Designing a nanobody against Cas2

The surface our nanobody covers is mostly helical, with a few adjoining loops, and it mixes aromatic and aliphatic side chains with exposed arginines. It belongs to bacterial Cas2, the CRISPR-associated endoribonuclease.

Here is the target: MPMTVVVTRDVADRYRGFLASVMPEVAPGVYVSPEVSRAVRERIWTVLSDWWATMPGGSVVMSWRDGTSAGGLGLAMLGTPPVELADLDGVLVVRRKASTPPVL

And here is the starting nanobody: QVQLQESGGGLVQAGGSLRLSCAASGRTIDLYYMGWYRQAPGKERELVATIDDGGGTDYADSVRGRFTIARDNAKNTVYLQMNSLNPEDTAVYYCNALRISKYDQKLDDYWGQGTQVTVSS

In silico complex, binder last:
Amino acid sequence: MPMTVVVTRDVADRYRGFLASVMPEVAPGVYVSPEVSRAVRERIWTVLSDWWATMPGGSVVMSWRDGTSAGGLGLAMLGTPPVELADLDGVLVVRRKASTPPVL
Amino acid sequence: QVQLQESGGGLVQAGGSLRLSCAASGRTIDLYYMGWYRQAPGKERELVATIDDGGGTDYADSVRGRFTIARDNAKNTVYLQMNSLNPEDTAVYYCNALRISKYDQKLDDYWGQGTQVTVSS
Repeated sequence: MPMTVVVTRDVADRYRGFLASVMPEVAPGVYVSPEVSRAVRERIWTVLSDWWATMPGGSVVMSWRDGTSAGGLGLAMLGTPPVELADLDGVLVVRRKASTPPVL
Repeated sequence: QVQLQESGGGLVQAGGSLRLSCAASGRTIDLYYMGWYRQAPGKERELVATIDDGGGTDYADSVRGRFTIARDNAKNTVYLQMNSLNPEDTAVYYCNALRISKYDQKLDDYWGQGTQVTVSS
């Protein structure tokens, strides 16, 4: 059963209001749904990304099960440094970019 | 199903005003997150304005203070009042109606056909 998680930190109130309307808020700024289709997940992300273009600030991280990615982990981020997922000898690791702030 | 029909586009001189309308049919839009988007030739579609089901609004920085989104649920219509237009506002404008059911994650995502706005200098 695929799980989707969204974690927000210091975002404008409308991010949390929208996310609460589409996903259960299990803790302040933390949204979890046990079954989110790819189409729904992508549309939620589109809403957040559109707002980010006009109202950046704080951070948003979305994570989901992705059977097509290394380690089965899908990630999308706003306001955090970019990361990569890599498979090193069967171990899923996170690699961070050298320095750059996450400005799009 | 919701069907969206935009109207009110056209040619206008810089500094002028236009009012776009998005008439919905099939269902009432009172529970929908409504938005206006635009796409200029050779550019990606961008958000212009949104209005949520409670009347809360948001605007792209490039239009804030010049454009106003409003909804009239009794007429099942959303409006975009565009003032102080400049040539960079030239684009096709699209209406969007979005609803995601929290409990069963059903996605209602409807788009209009678009209306052309051309601002001459």

Every structure and outcome here comes from computation, with no assay behind it. Residues are numbered sequentially along each chain, not by an antibody scheme.

At the start, the nanobody's CDR1 rests on the target's Phe18 and Trp51, its CDR2 meets the target's Arg14, and its CDR3 stretches from the target's Pro24 across Val22 and Val40 to Arg43. Each round makes several substitutions in the nanobody and compares the result with the best design so far, the incumbent.

Round 1. We change tyrosine 33 to arginine, aspartate 58 to isoleucine, leucine 98 to phenylalanine and aspartate 109 to proline. On the target, Tyr33 covers Phe18 and Trp51, Asp58 pairs with Arg14, and Leu98 and Asp109 both meet Arg43. The prediction flags a large affinity loss. The variant has no reliable placement, so we cannot read new contacts. Giving up both salt bridges while putting a charge against aromatic rings is plausibly too much.

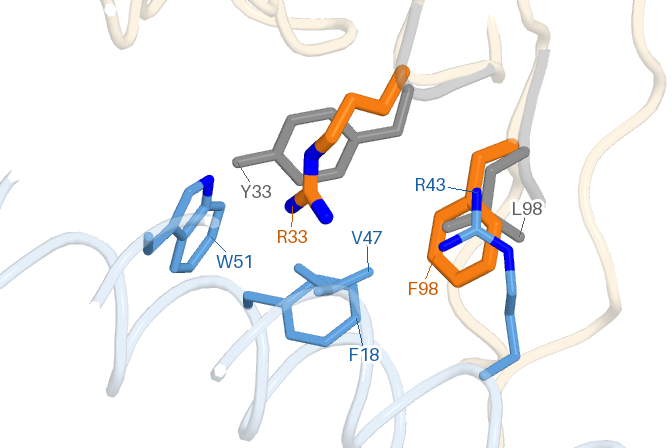
Tyrosine 33 to arginine and leucine 98 to phenylalanine, overlaid on the earlier pose near target Phe18, Arg43 and Trp51, with old side chains gray, new ones orange and target residues blue. Here and below, any dashes link polar atoms that lie close in one sampled model; some don't hold up in repeat predictions, and the text doesn't count them.

Round 2. Now take tyrosine 59 to tryptophan, leucine 98 to alanine, glutamine 105 to lysine and leucine 107 to isoleucine. Tyr59 grazes the target's Thr54, Gln105 hydrogen-bonds to the target's Val22 backbone, and both leucines lie against its Arg43, with Leu107 also covering Ala39 and Val40. As for binding, this variant is predicted to hold far more loosely. Again no convincing pose emerges. Disturbed packing around the target's Arg43 is one possible cause.

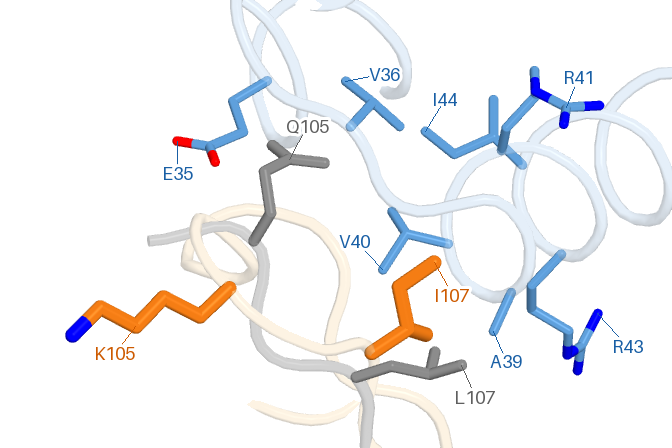
Leucine 107 to isoleucine and glutamine 105 to lysine, overlaid on the earlier pose near target Val36, Val40 and Arg43.

Round 3. Here we have aspartate 53 to glutamate, glycine 56 to aspartate, serine 101 to glycine and glutamine 105 to glycine. Only Gln105 has steady contacts, with the target's Val22, Val36 and Val40. The set seems to enhance predicted affinity, and all four substitutions enter the incumbent. The glycines only brush the target, and neither acidic residue engages it. However, the nanobody's Tyr103 now lies on target Pro24, and its Ala60 on target Thr54. Glycine may let CDR3 settle differently, though no single substitution can claim the gain.

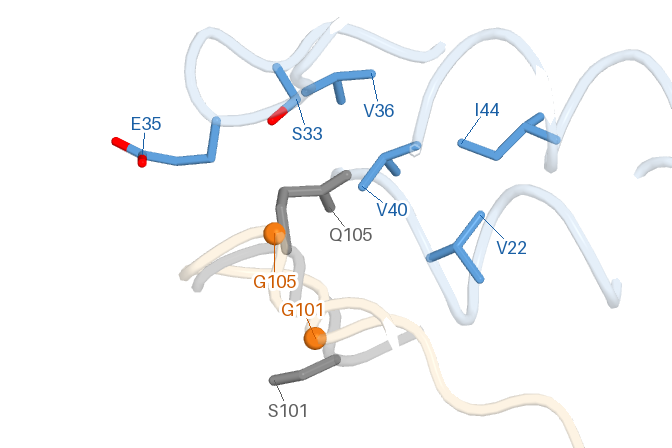
Glutamine 105 to glycine and serine 101 to glycine, near target Val22, Glu35 and Val40.

Round 4. We try tyrosine 59 to serine and return glycine 105 to glutamine. Tyr59 currently makes a backbone hydrogen bond with the target's Arg14, while Gly105 skims the target's Glu35 and Val40. Set against the incumbent, computed affinity comes out about even, so we keep what we have. Ser59 has no steady contact, and Gln105 recovers its bond to the target's Val22 backbone. Either these effects offset each other or neither matters much.

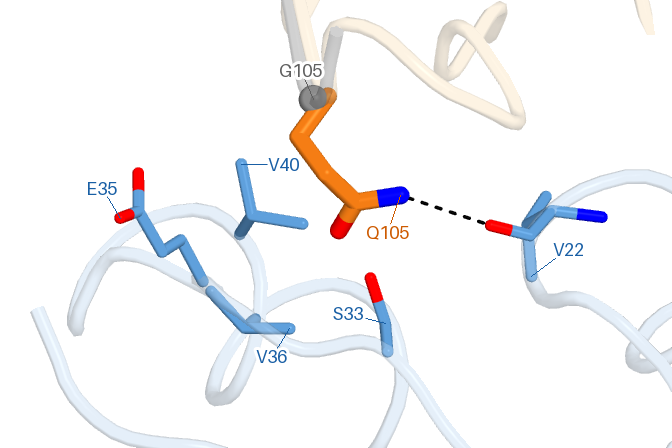
Glycine 105 to glutamine, near target Val22, Val36 and Val40.

Round 5. The substitutions are tyrosine 59 to leucine, tyrosine 103 to alanine, aspartate 104 to serine and glycine 105 to serine. Tyr59 has its bond with the target's Arg14, Tyr103 rests on the target's Pro24, and the other two lightly touch its Glu35. The model flags a steep drop in affinity. The nanobody shifts, and although Ser105 bonds to target Ser33, the packing on Pro24 disappears, as does that of the nanobody's Leu47 on target Trp51. The new polar contacts apparently cannot replace the lost nonpolar ones.

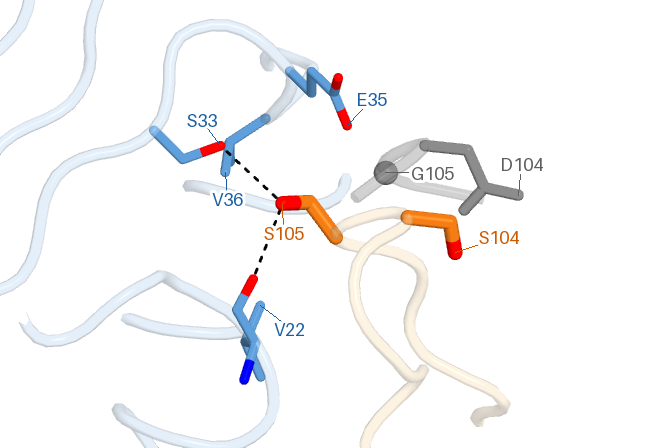
Glycine 105 to serine and aspartate 104 to serine, near target Ser33 and Glu35.

Round 6. We pair tyrosine 59 to serine with aspartate 109 to leucine. Tyr59 bonds through the backbone with the target's Arg14, and Asp109 forms a salt bridge with the target's Arg43. This nanobody is expected to bind much more loosely, and it finds no dependable pose. Since Ser59 was tolerated in round 4, albeit with a different partner, suspicion falls on Leu109, which cannot balance the arginine's charge.

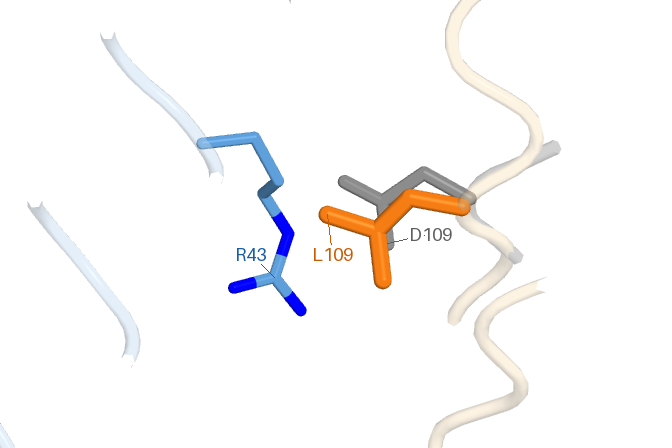
Aspartate 109 to leucine, overlaid on the earlier pose beside target Arg43.

Round 7. Consider threonine 28 to serine with aspartate 58 to leucine. Thr28 has no lasting contact, while Asp58 lies against the target's Arg14 in a salt bridge. The pair appears to raise modelled affinity, and both are carried forward. Ser28 stays clear of the target, but Leu58 nestles among the target's Arg14, Trp51, Thr54 and Met55. Meanwhile the nanobody's Asp56, acquired in round 3, takes over the salt bridge and adds a backbone hydrogen bond. The likely benefit is that a largely nonpolar patch gets covered while the arginine keeps an acidic partner.

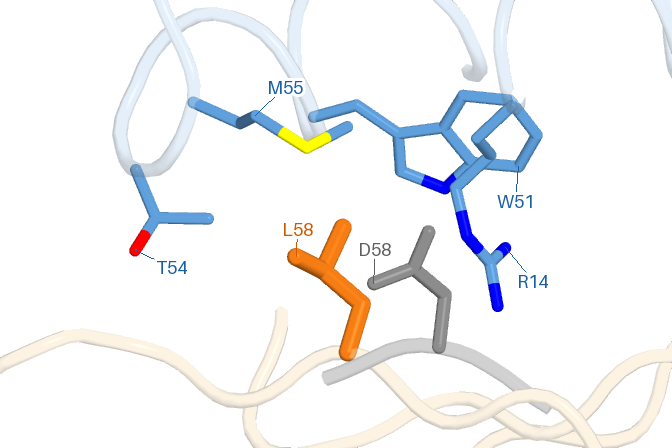
Aspartate 58 to leucine, among target Arg14, Trp51, Thr54 and Met55.

Round 8. We change aspartate 56 to tyrosine and leucine 98 to glutamine. Asp56 holds the target's Arg14, and Leu98 leans on the target's Arg43. Predicted affinity comes out far behind the incumbent's, with no trustworthy pose. One arginine would lose its counter-charge and the other a nonpolar neighbor, and either could explain the result.

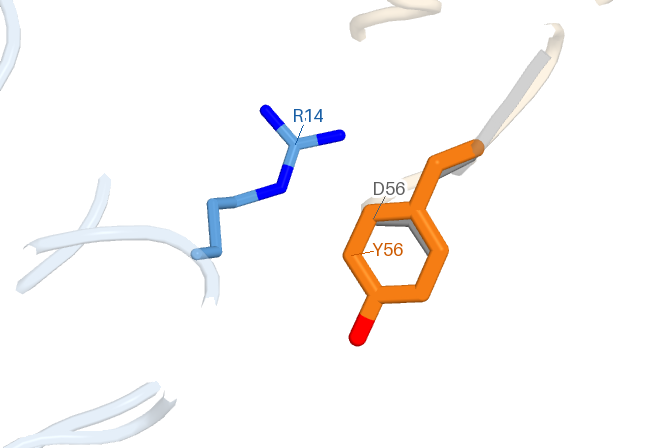
Aspartate 56 to tyrosine, overlaid on the earlier pose beside target Arg14.

Round 9. Take threonine 50 to alanine and leucine 58 to lysine. Both original residues lie against the target's Trp51, with Leu58 also reaching Arg14, Thr54 and Met55. The flag here is for a large predicted loss of affinity. The pose moves, and neither new residue keeps a steady contact. The nanobody's Asp52 replaces Asp56 on target Arg14, and its Tyr33 leaves target Phe18. Alanine is probably too short to cover the tryptophan, and lysine brings positive charge toward an arginine.

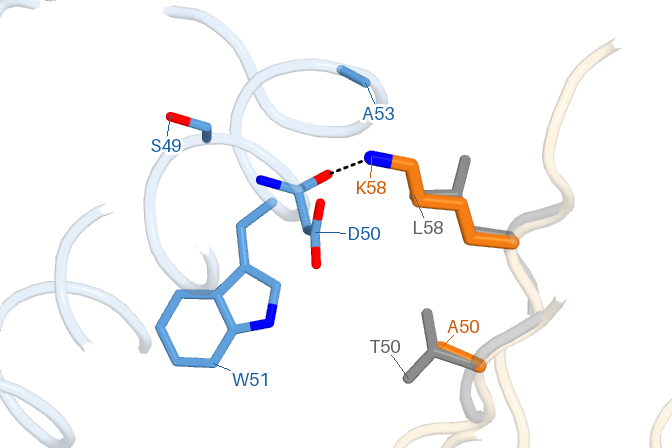
Leucine 58 to lysine and threonine 50 to alanine, with the old binder overlaid on the new pose near target Asp50 and Trp51.

Round 10. We have leucine 58 to isoleucine, glycine 101 to glutamine, glycine 105 to methionine and aspartate 109 to glutamate. Leu58 fills the patch by the target's Trp51, the glycines make only glancing contacts, and Asp109 pairs with the target's Arg43. Binding is modelled as far looser. Yet Glu109 keeps the salt bridge, and Met105 gains packing on target Val22 and Met23. Ile58 no longer packs on target Thr54, and the nanobody's Asn96 loses its hydrogen bond to Arg43. Exact shape and reach may matter, although these small differences do not fully explain so large a fall.

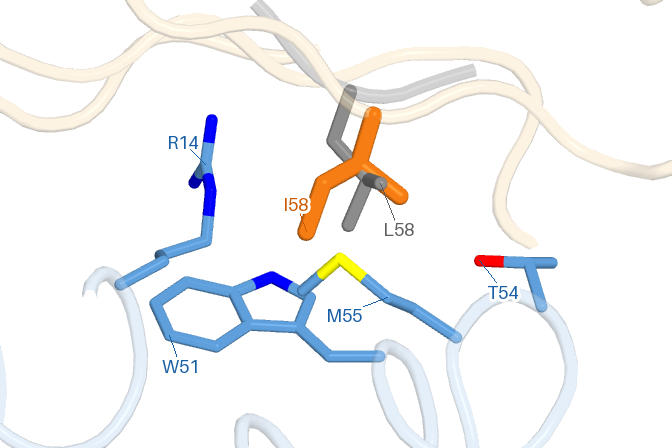
Leucine 58 to isoleucine, near target Arg14, Trp51, Thr54 and Met55.

Round 11. This round brings threonine 57 to asparagine, leucine 98 to alanine, lysine 102 to threonine and aspartate 104 to tyrosine. Thr57 and Asp104 hardly touch the target, and Leu98 meets its Arg43. Lys102 runs along the target from Ser21 to Pro24 and bonds to the Ala20 backbone. The combination seems to diminish predicted affinity sharply, leaving no credible pose. Shortening the side chains at 98 and 102 probably strips away much of CDR3's contact.

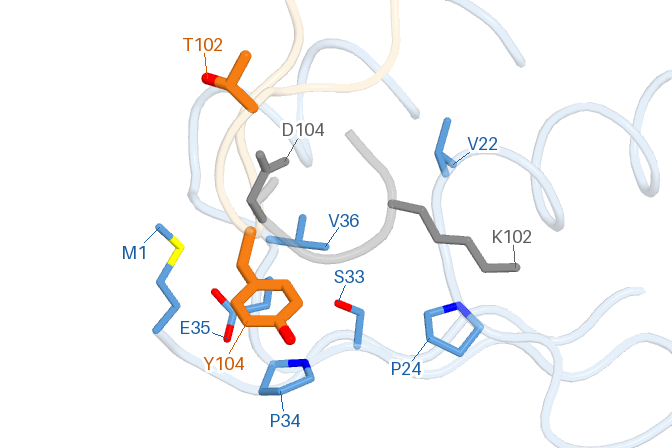
Lysine 102 to threonine and aspartate 104 to tyrosine, overlaid on the earlier pose near target Val22, Pro24 and Glu35.

Round 12. We change aspartate 52 to serine and tyrosine 59 to asparagine. Asp52 grazes the target's Arg14, and in this incumbent Tyr59 makes a backbone hydrogen bond with the target's Thr54. Computed affinity comes out ahead, and both substitutions join the incumbent. The new residues only brush those same partners, while the nanobody's Asp61 comes to rest on Thr54. That added packing may help, but the contacts offer little explanation.

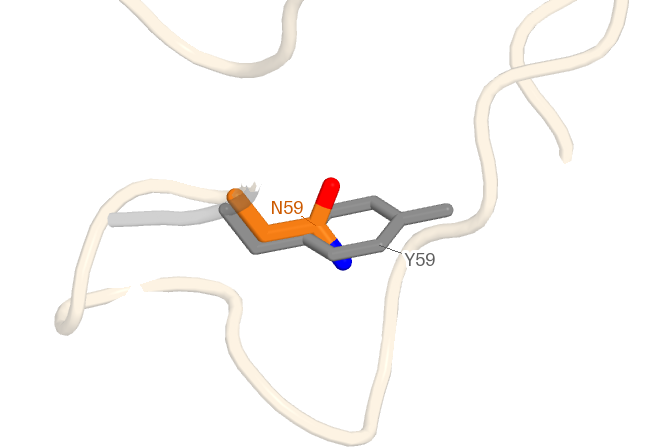
Tyrosine 59 to asparagine, with no target residue close enough to be drawn.

Round 13. Here are aspartate 56 to glutamate and threonine 57 to alanine. Asp56 pairs with the target's Arg14, which Thr57 only skims. The prediction flags essentially no change in affinity, so the incumbent stays. Glu56 preserves both the salt bridge and the backbone hydrogen bond, and Ala57 remains peripheral. At position 56, charge seems to matter more than length.

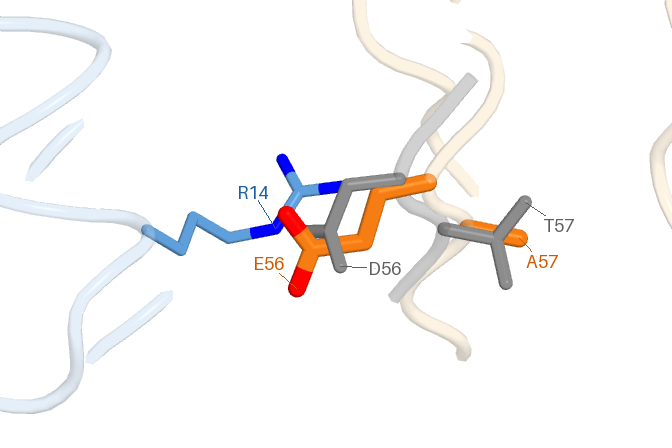
Aspartate 56 to glutamate and threonine 57 to alanine, beside target Arg14.

Round 14. We try threonine 57 to methionine and leucine 98 to isoleucine. Thr57 lightly touches the target's Arg14, and Leu98 lies on the target's Arg43. The expected result is much looser binding. Both new residues keep those contacts, but the nanobody's Lys102 loses its packing on target Val22 and Met23, and its Asp61 leaves target Thr54. Isoleucine branches close to the backbone and may reposition CDR3, though we cannot rule out the methionine.

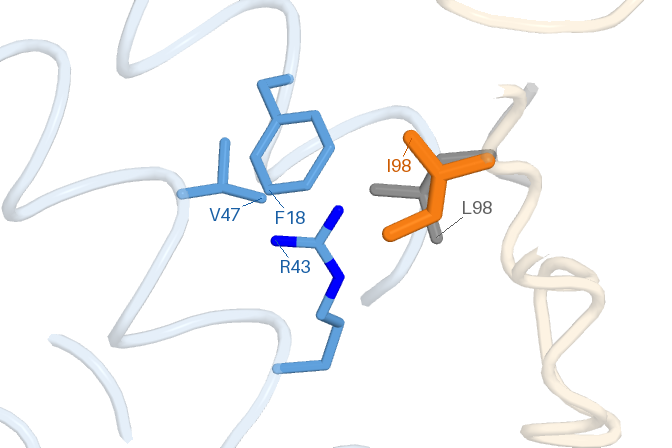
Leucine 98 to isoleucine, near target Phe18, Arg43 and Val47.

Round 15. The substitutions are serine 52 to arginine, leucine 58 to asparagine, tyrosine 103 to serine and aspartate 104 to tyrosine. On the target, Ser52 brushes Arg14, Leu58 covers the Trp51 patch, Tyr103 sits on Pro24 and Asp104 skims Glu35. Together they appear to cut modelled affinity severely. Tyr104 does spread over the target from Ser21 to Pro24, and CDR3 gains backbone hydrogen bonds. But Asn58 retains only target Met55, and the nanobody's Tyr33 and Thr50 come off target Phe18 and Trp51, respectively. Uncovering those rings, with a new positive charge near Arg14, likely outweighs the gains.

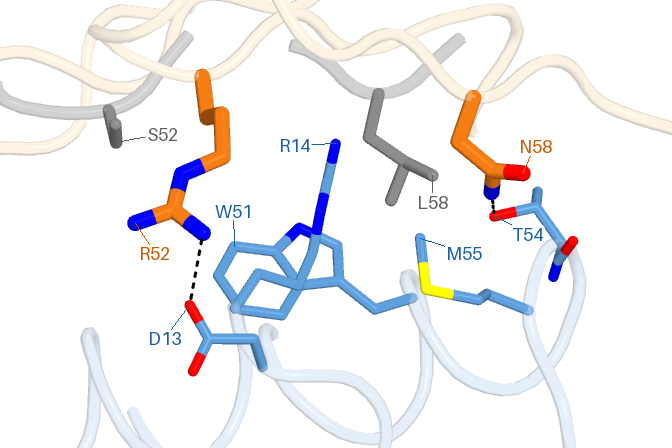
Leucine 58 to asparagine and serine 52 to arginine, near target Arg14, Trp51 and Met55.

Round 16. We take isoleucine 51 to tyrosine, serine 52 to glutamate, threonine 57 to glutamine and glycine 105 to histidine. The first three sit at the fringe of the target's Arg14, and Gly105 skims the target's Glu35 and Val40. Against the incumbent, predicted affinity falls well behind. Glu52 and Tyr51 now engage Arg14, and His105 bonds to target Ser33. However, the nanobody's Asp56 loses its hold on Arg14, and its Thr50 leaves target Trp51. The new contacts seem to displace a more favorable arrangement.

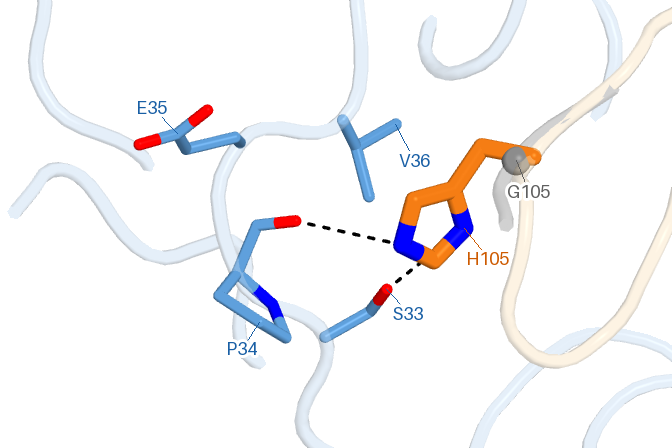
Glycine 105 to histidine, near target Ser33 and Val36.

The best design overall is the one from round 12, which accumulates the substitutions of rounds 3, 7 and 12. Its interface is modelled with confidence, and its predicted binding is far better than the start's.

Here is its sequence: QVQLQESGGGLVQAGGSLRLSCAASGRSIDLYYMGWYRQAPGKERELVATISEGGDTLNADSVRGRFTIARDNAKNTVYLQMNSLNPEDTAVYYCNALRIGKYDGKLDDYWGQGTQVTVSS

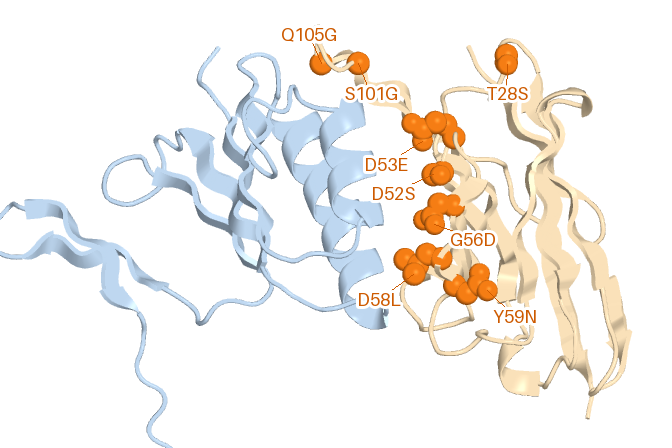
The final complex, with the target pale blue, the nanobody pale orange and side chains that differ from the start as orange spheres.

So what does this surface want? The predictions favor an acidic partner for each of the target's two interface arginines. Arg14 takes aspartate or glutamate at nanobody position 56, and Arg43 takes the nanobody's Asp109, supported by Asn96, Leu98 and Leu107. They also favor covering the target's Phe18 and Trp51 region with the nanobody's Tyr33, Thr50 and Leu58. Along CDR3, the favored design keeps aliphatic Ile100 on target Val22, Val40 and Ile44, the long Lys102 across target Ser21 to Pro24, and aromatic Tyr103 on Pro24.

The predictions disfavor positive charge near the target's Arg14, polar replacements for the nanobody's Leu58, and new hydrogen bonds gained at the expense of packing on Trp51. Every variant that replaces the nanobody's Leu98 or Asp109, even conservatively, fares much worse. Because those substitutions always come with others, treat this as a strong hint to leave both in place.